# Designing a minibinder against an HK97 gp10 family phage protein

The target is an HK97 gp10 family phage protein from Gammaproteobacteria, or possibly one domain of it. Its site combines a helical face, a short strand and neighbouring loops, mixing aromatic and methionine side chains with many charged ones.

Target sequence: MPRQSIETARAEIRTTLEKLIEEATTVVDGYWIEFRMMNMKLQERERKEGAPEGYLRGNYGPRITVRTGKTYIEWVFYGPGRYGGRKKSWGERVAPRKGPVYQMSQFAKKAQPWELEMIEEAENKLRPLRYAIEHVHGAQAYLSRLLSKMDKTETETLNSEEQE

Starting binder, a helical protein of 87 residues: MSEEDREEFEEARKAYLERLLEILEKYGVDPDELPDLEALIDGTLSSKEALKRQLAKFVRIASSPDITEAELDDIAFFMMYLDSRNR

Folding the sequences together gives this model.
């Protein structure tokens, strides 16, 4: 009886986690659509007019990745140059500051003014999702450990009652 | 979005597609893949396997000893997007 109720709660938590990840994916995909539009326009201006005000294209993009079963919403710096075939990936992960929160100062030196606006707008939506995903994942993990402990205790009780 | 912004984007998209097709032809990529290419440019290519194929194609082109800085600049944008989605 208690085990089944806990399993049902965990299943509902998994469904909630999936929905939160879908919401985050929508925000990330929306960012890339606008980022592509801006960069295509700016690249064409640079080709036609040169770069009298310097490099104007954006350098940052968000991503969703899974490590050890946990989902992360991250920012990546794709600055000048490329890794080619000599490196593992093409981009440098931006580590969030203390806690699970990105601060706009982490982007300010290398992001374009238009890009900073887009990052902030995206982070207004992603920040609460990142927080929720972390806590919902933690709740799922807690219930899984509880179920495991309940199974071990029952096994130990049955073994203690075993005869000859 | 203003009518002028939309027109500027559409011209930039057209110019970008033309340059990308020239790059693909130079490096021996079959033009019959054009429908996938337009979906890739527009961000509507959703198949994970199709994205992997396109990523591998552009990585190969970007690694060519004959690649120019202008050609690298043209494909770098998609390399960023493909890298972000391949994870």
């Amino acid at each position: 009886m208690p085990r089944q109720s806990i399993e049902t709660a965990r299943a509902e938590i998994r469904t909630t986690l999936e929905k939160l990840i879908e919401e985050a994916t929508t925000v990330v995909d929306g960012y890339w659509i606008e980022f592509r539009m801006m960069n295509m326009k700016l690249q064409e201006r640079e080709r036609k007019e040169g770069a009298p005000e310097g490099y104007l294209r954006g350098n940052y993009g968000p991503r969703i990745t899974v490590r050890t079963g946990k989902t992360y919403i991250e920012w990546v710096f794709y600055g000048p140059g490329r890794y080619g075939g000599r490196k593992k990936s093409w981009g440098e992960r931006v580590a969030p500051r203390k806690g699970p929160v990105y601060q706009m100062s982490q982007f300010a030196k290398k992001a374009q003014p238009w890009e900073l606006e887009m990052i902030e707008e995206a982070e207004n939506k992603l920040r609460p999702l990142r927080y929720a995903i972390e806590h919902v994942h933690g709740a799922q993990a807690y219930l899984s450990r509880l179920l495991s402990k309940m199974d071990k205790t029952e096994t130990e009780t049955l073994n203690s009652e075993e005869q000859e | 979005m203003s009518e002028e912004d939309r027109e500027e984007f559409e011209e930039a998209r057209k110019a970008y597609l033309e340059r990308l097709l020239e790059i693909l032809e130079k490096y021996g990529v079959d033009p019959d893949e054009l429908p996938d290419l337009e979906a890739l440019i527009d961000g509507t290519l959703s198949s994970k396997e199709a994205l992997k194929r396109q990523l591998a194609k552009f990585v190969r082109i970007a690694s060519s000893p004959d690649i120019t800085e202008a050609e690298l600049d043209d494909i770098a944008f998609f390399m960023m997007y493909l890298d972000s989605r391949n994870r």

All structures and binding effects described here are computed, and none comes from an experiment.

Initially, binder helix 1 lies along target M37, M40, K41, E44 and R47, while helix 2 touches target R36 and M40. Helix 4 and the binder's tail run from target Q43 and R57 towards W32, F35, Y78 and W90. Each candidate is made from, and compared with, the current lead, which at first is this starting design.

## 1. L72->Y/F78->W

With L72->Y/F78->W, predicted affinity falls. Neither original helix 4 residue has a steady target contact. Binder Y72 only grazes target K87 and K88, and W78 finds no partner. The pose shifts, bringing new contacts with target W32, R36 and T65 but costing helix 1 its contact with target M37 and its salt bridge to R45. The larger rings may disturb the binder's seating, though neither can be blamed alone.

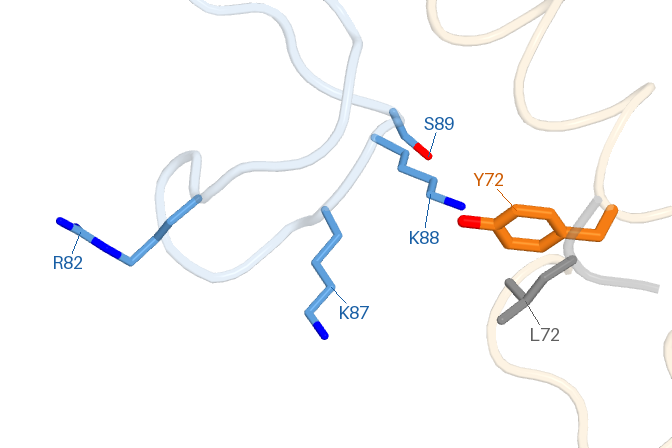
L72->Y with target R82, K87, K88 and S89; in the close-ups, old side chains are gray, new ones orange and target residues blue. The close-ups each come from a single predicted structure, whose polar contacts are dashed; the text goes by what most predictions agree on, which may be fewer bonds.

## 2. F9->I/A12->I

The candidate carrying F9->I/A12->I underperforms in silico. In helix 1 of the lead, F9 rests against target M37, M40 and K41, and A12 against target M40 and E44. The candidate's placement is too uncertain for its contacts to be read. Losing a broad ring, or crowding a close approach with a branched side chain, could each be responsible.

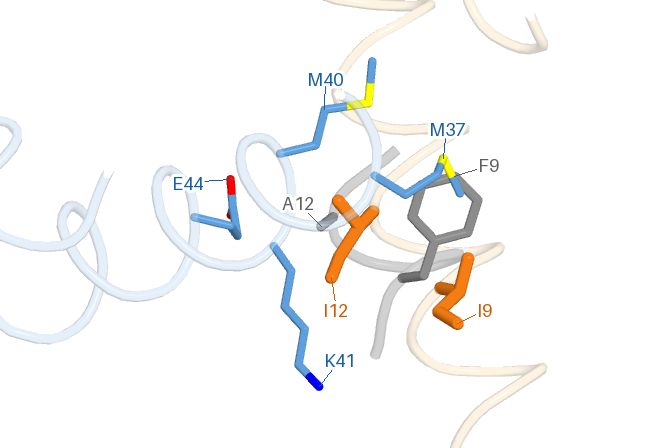
F9->I/A12->I with target M37, M40, K41 and E44.

## 3. S84->P

S84->P is predicted to bind better and becomes the current lead. Binder S84, in the loop after helix 4, lies against target W32, whereas proline makes no lasting contact. Elsewhere, binder F77 gains target R57 and binder D83 leaves target Y78. These exchanges do not clearly explain the gain; proline's restricted backbone may help by shaping the tail.

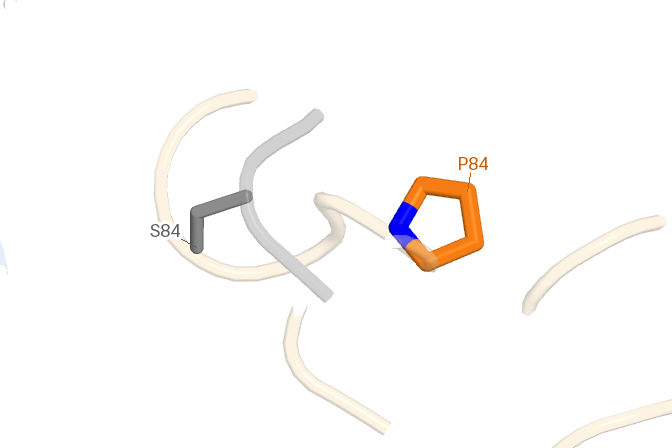
S84->P, with the old binder overlaid on the new pose and no target residue near enough to be drawn.

## 4. A70->E

Predicted affinity is essentially unchanged by A70->E, and the lead stays. This helix 4 position hydrogen-bonds to target R47 through its backbone, which either residue can do. Glutamate also leans against that arginine but forms no salt bridge, so the opposite charges apparently bring little benefit.

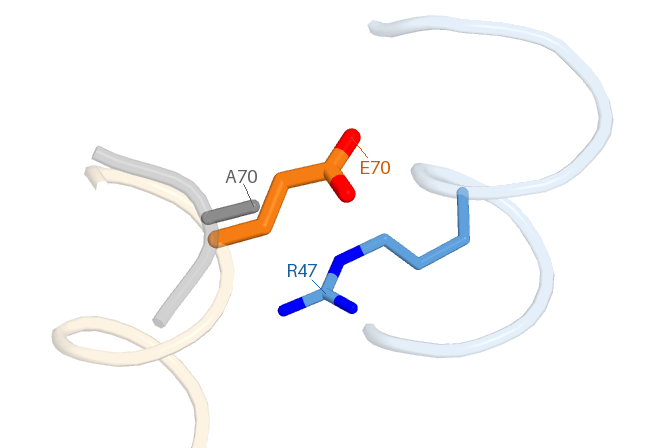
A70->E with target R47.

## 5. R19->V

The modelled interface deteriorates sharply with R19->V. In helix 1, binder R19 forms a salt bridge with target E44 and lies against target R47 despite their like charges. Valine keeps only the contact with R47. The binder also loses hydrogen bonds from A70 to target R47 and from D73 to target Q43, along with F9's contact with target K41. A long polar side chain seems to support this region better than a short, branched one.

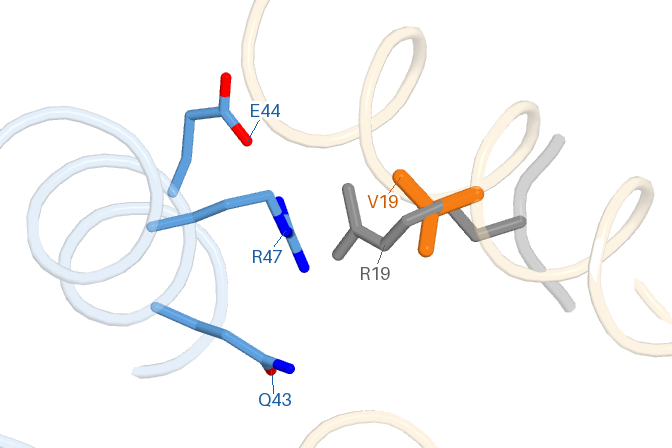
R19->V with target Q43, E44 and R47.

## 6. E69->D/A76->R

E69->D/A76->R performs about as well as the lead in silico and is not kept. Both positions are in helix 4, where neither acid at 69 holds a target contact. Binder A76 touches target Y83, while R76 instead hydrogen-bonds to the backbone of target Y78. Binder N86 also meets target W32, but together these changes yield no evident advantage.

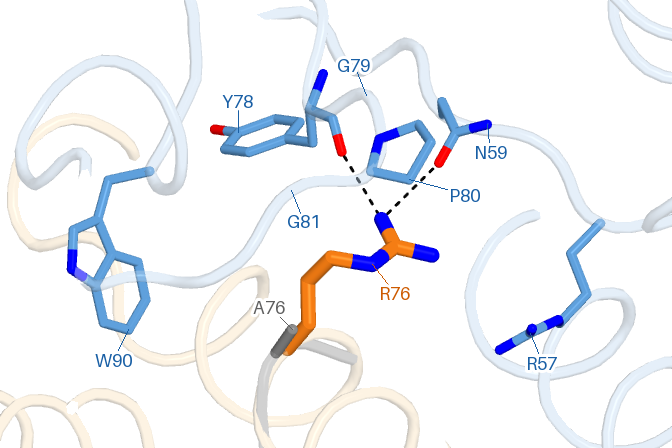
A76->R with target R57, N59, Y78, G79, P80, G81 and W90.

## 7. L72->W/M79->F

L72->W/M79->F leaves predicted binding much the same, so the lead is retained. In the current lead, binder L72 touches target Y83, and tryptophan extends that contact to target G84 and G85. Further along helix 4, phenylalanine at 79 meets target W90 as methionine does. Hydrogen bonds from binder I41 to target R36 and from binder D73 to target Q43 disappear, perhaps offsetting the added surface.

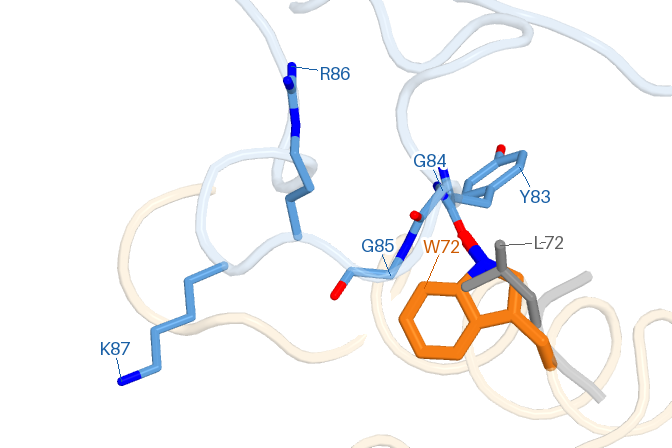
L72->W with target Y83, G84, G85, R86 and K87.

## 8. Y16->N/A76->R

Y16->N/A76->R is expected to be a much stronger binder and becomes the current lead. In helix 1, Y16 lies against target M40 and Q43. Asparagine still touches M40, and its small amide hydrogen-bonds to both the M40 backbone and target R47. Binder R76 exchanges alanine's contact with target Y83 for a hydrogen bond to the backbone of target K87.

Helix 1 also changes partners: A12 moves from target E44 to K41, A15 meets target E44, and R19 gives up its salt bridge, which is therefore dispensable here. The neutral result of candidate 6, which also carries R76, points towards N16. However, R76 bonds differently there and neither replacement is tested alone, so the credit belongs to the pair.

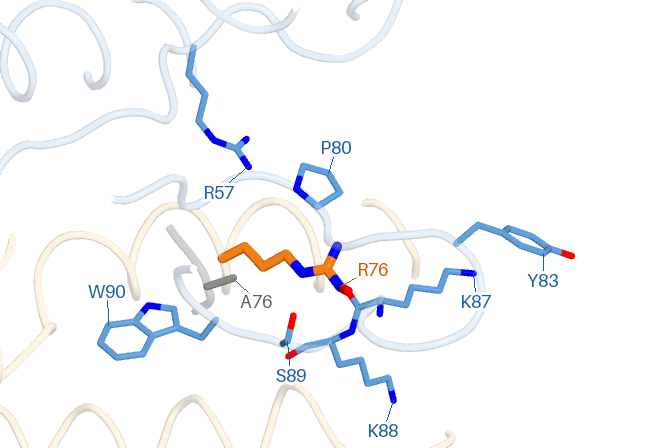
A76->R with target R57, P80, Y83, K87, K88, S89 and W90.

## 9. A15->F/E69->D

A15->F/E69->D is predicted to bind worse. Binder A15 touches target E44, and phenylalanine spreads further, onto target R47 and K48. Position 69 remains without a steady partner. Binder E11 gains a salt bridge to target K48 but approaches the like-charged target E44. Meanwhile, binder N16 and R19 lose target R47, and binder D73 loses its hydrogen bond to target Q43, suggesting that the ring disrupts a polar network.

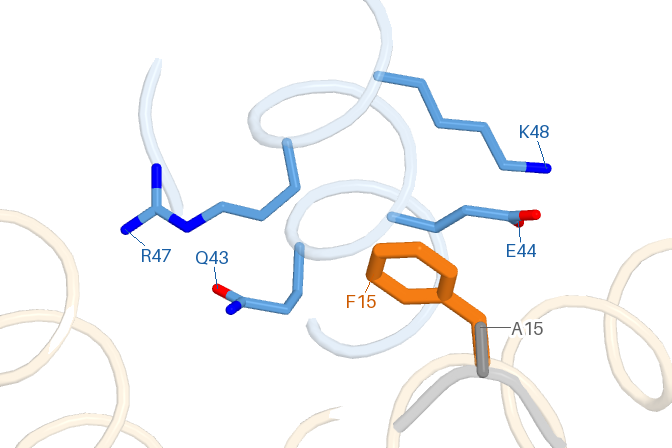
A15->F with target Q43, E44, R47 and K48.

## 10. A15->F

On its own, A15->F also makes predicted affinity fall. The ring again covers target E44, R47 and K48, and the same links from binder N16, R19 and D73 vanish. A regained backbone hydrogen bond from binder A70 to target R47 does not compensate. This replacement is thus sufficient for a setback, probably because its bulk intrudes on the contacts around target R47.

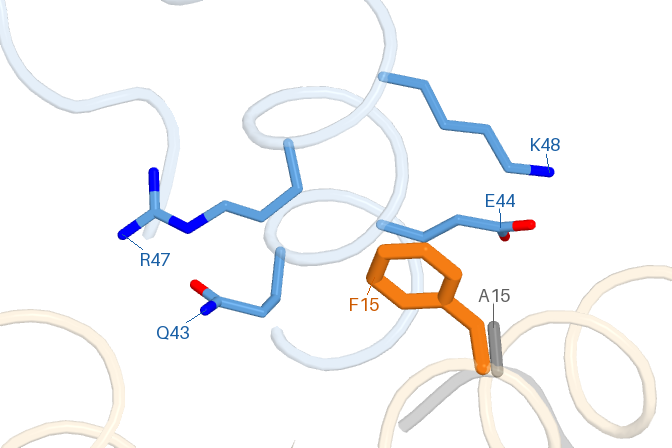
A15->F with target Q43, E44, R47 and K48.

## 11. D42->S

The modelled interface is about as good with D42->S, which is not carried forward. Both aspartate and serine at this helix 2 position merely brush target R36, and neighbouring binder I41 slips away from target M40. The negative charge appears to contribute little at this edge.

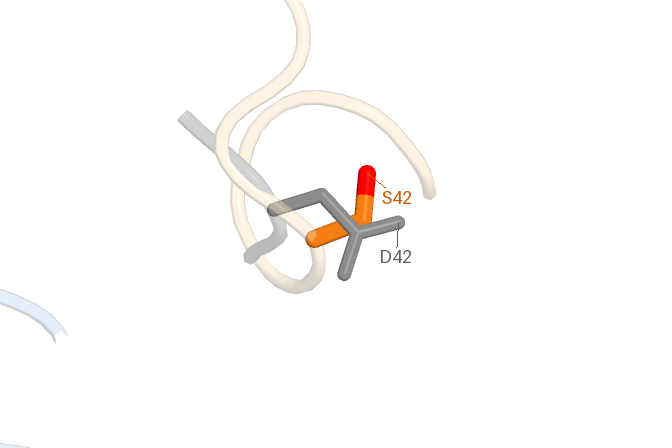
D42->S, with no target residue near enough to be drawn.

## 12. A15->F/I41->V

A15->F/I41->V is expected to be a weaker binder. Binder F15 once more reaches beyond target E44 to R47 and K48, with the same losses at target R47 and Q43. In helix 2, I41 rests on target M40, while the shorter valine only skims target R36 and M40. Since F15 alone gives a similar result, valine's effect is unclear, but it provides no rescue.

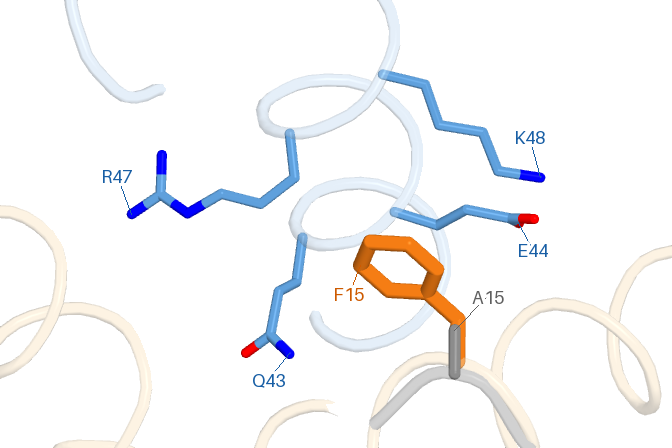
A15->F with target Q43, E44, R47 and K48.

## 13. N16->Q

Predicted affinity falls steeply with N16->Q. Glutamine still touches target M40, but trades asparagine's hydrogen bonds to the M40 backbone and target R47 for one to target Q43. Binder D73 loses its own bond to Q43. Helix 1 returns to earlier contacts, including the salt bridge from R19 to target E44. The two residues share an amide and differ by one methylene group, so reach and geometry are the likely explanation.

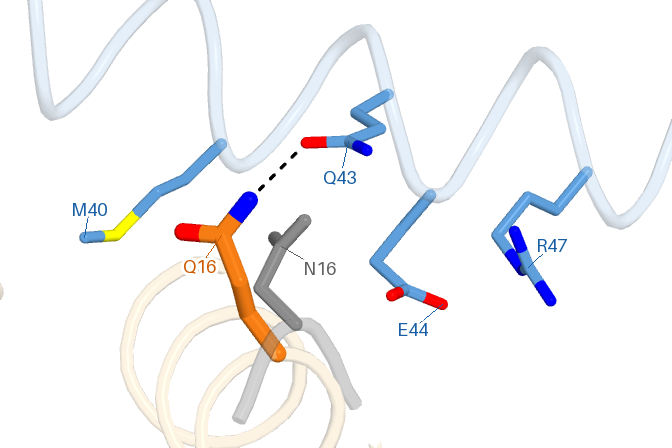
N16->Q with target M40, Q43, E44 and R47.

## 14. M79->L

M79->L underperforms by a wide margin in silico. Both side chains lie against target W90, so the local contacts do not explain the drop. Further away, binder D73 loses its hydrogen bond to target Q43 and binder N86 leaves target R63. Branched leucine may fit the tryptophan less well than flexible methionine or the flat phenylalanine tolerated alongside W72 in candidate 7.

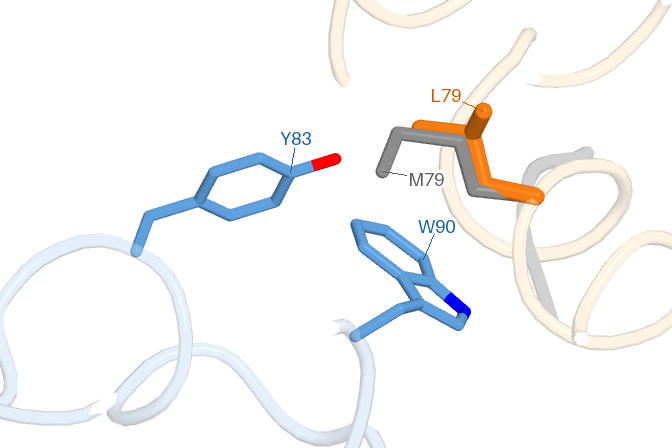
M79->L with target Y83 and W90.

## 15. M80->R

With M80->R, the binder is predicted to bind far worse. In helix 4, M80 nestles against target F35 and Y78, but arginine retains only Y78. The pose shifts, binder N16 loses its hydrogen bonds to target M40 and R47, and binder L55 leaves target W90. A positive charge is probably ill suited to this aromatic patch near target R57.

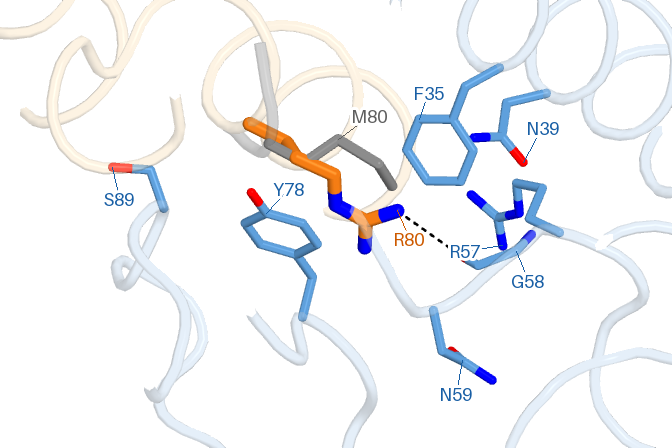
M80->R with target F35, N39, R57, G58, N59, Y78 and S89.

## 16. E8->Q

E8->Q makes no appreciable difference to predicted affinity, and the lead stands. Binder E8 in helix 1 lies against target K41, which glutamine only grazes. The starting salt bridge to target R45 is already absent from the lead, which may be why removing the charge costs so little.

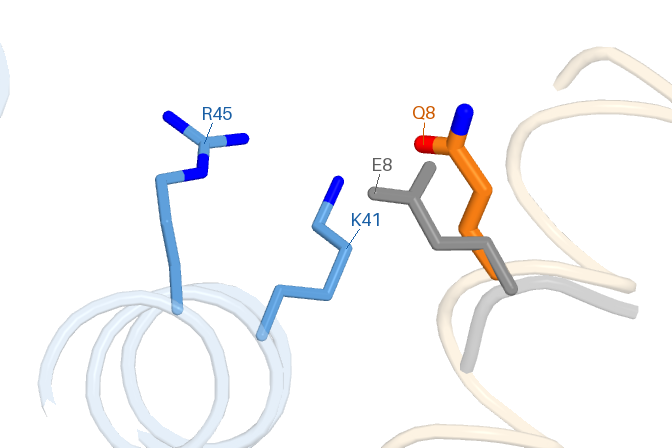
E8->Q with target K41 and R45.

## 17. Y81->F/R87->H

Y81->F/R87->H matches the lead in silico and is not adopted. In helix 4, Y81 contacts target W32, F35 and R36; phenylalanine keeps these and adds target M40. Neither residue at binder position 87 has a steady partner, and binder N86 loses target R63. The ring at 81 seems to serve without its hydroxyl.

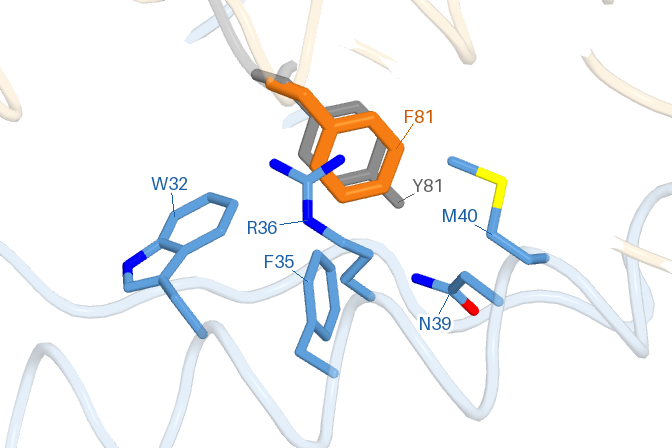
Y81->F with target W32, F35, R36, N39 and M40.

## 18. D74->R

The modelled interface deteriorates greatly with D74->R. From helix 4, D74 hydrogen-bonds to target Q43 and forms a salt bridge with target R47. Arginine merely rests against Q43, and binder N16 and R19 lose R47 as well. Reversing the charge probably repels that target arginine and undoes the network around it.

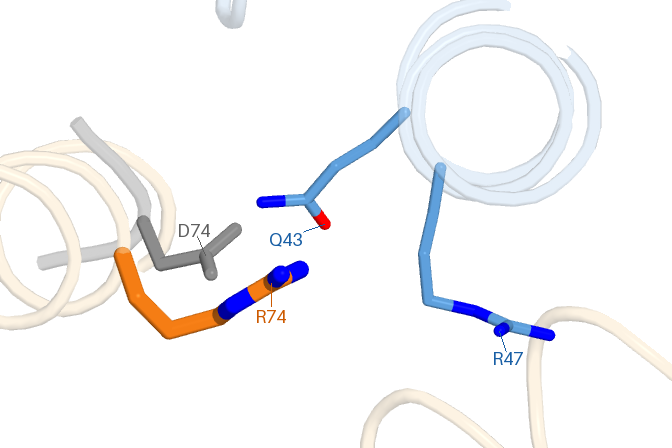
D74->R with target Q43 and R47.

## The resulting design

The best design overall is candidate 8, carrying Y16->N/A76->R/S84->P. It has a confidently modelled interface and is predicted to bind far better than the starting design.

Final sequence: MSEEDREEFEEARKANLERLLEILEKYGVDPDELPDLEALIDGTLSSKEALKRQLAKFVRIASSPDITEAELDDIRFFMMYLDPRNR

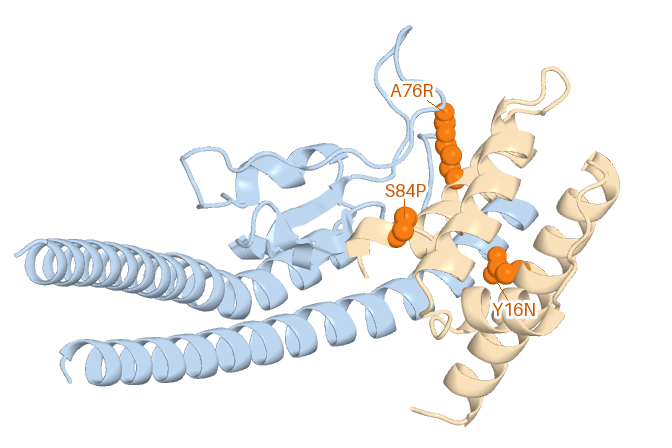
The whole final complex, with the target in pale blue, the binder in pale orange and side chains that differ from the start as orange spheres.

## What this target wants from a binder

The predictions favor a closely fitted polar network around target Q43 and R47. It draws on a short amide at binder position 16, which also bonds to the target M40 backbone, an acid at 74 and a long arginine at 19. Binder D73 links target Q43 and R57, although it is never replaced here.

Beside this network, they favor nonpolar packing: binder M80 against target F35 and Y78, methionine or perhaps phenylalanine at 79 against target W90, and an aromatic ring at 81 near target W32. Binder F9, A12 and F77 cover target M40, though their separate contributions are unresolved. Proline at binder position 84 is favored, and R76 accompanies N16 in the best design. Binder positions 8, 42 and 70 tolerate the replacements tried.

The predictions argue against a bulky ring at binder position 15, a longer amide at 16, valine at 19, leucine at 79 and arginine at 74 or 80, as well as the pairs F9->I/A12->I and L72->Y/F78->W. Extra contact surface brings little in these models when it comes at the expense of the network around target R47.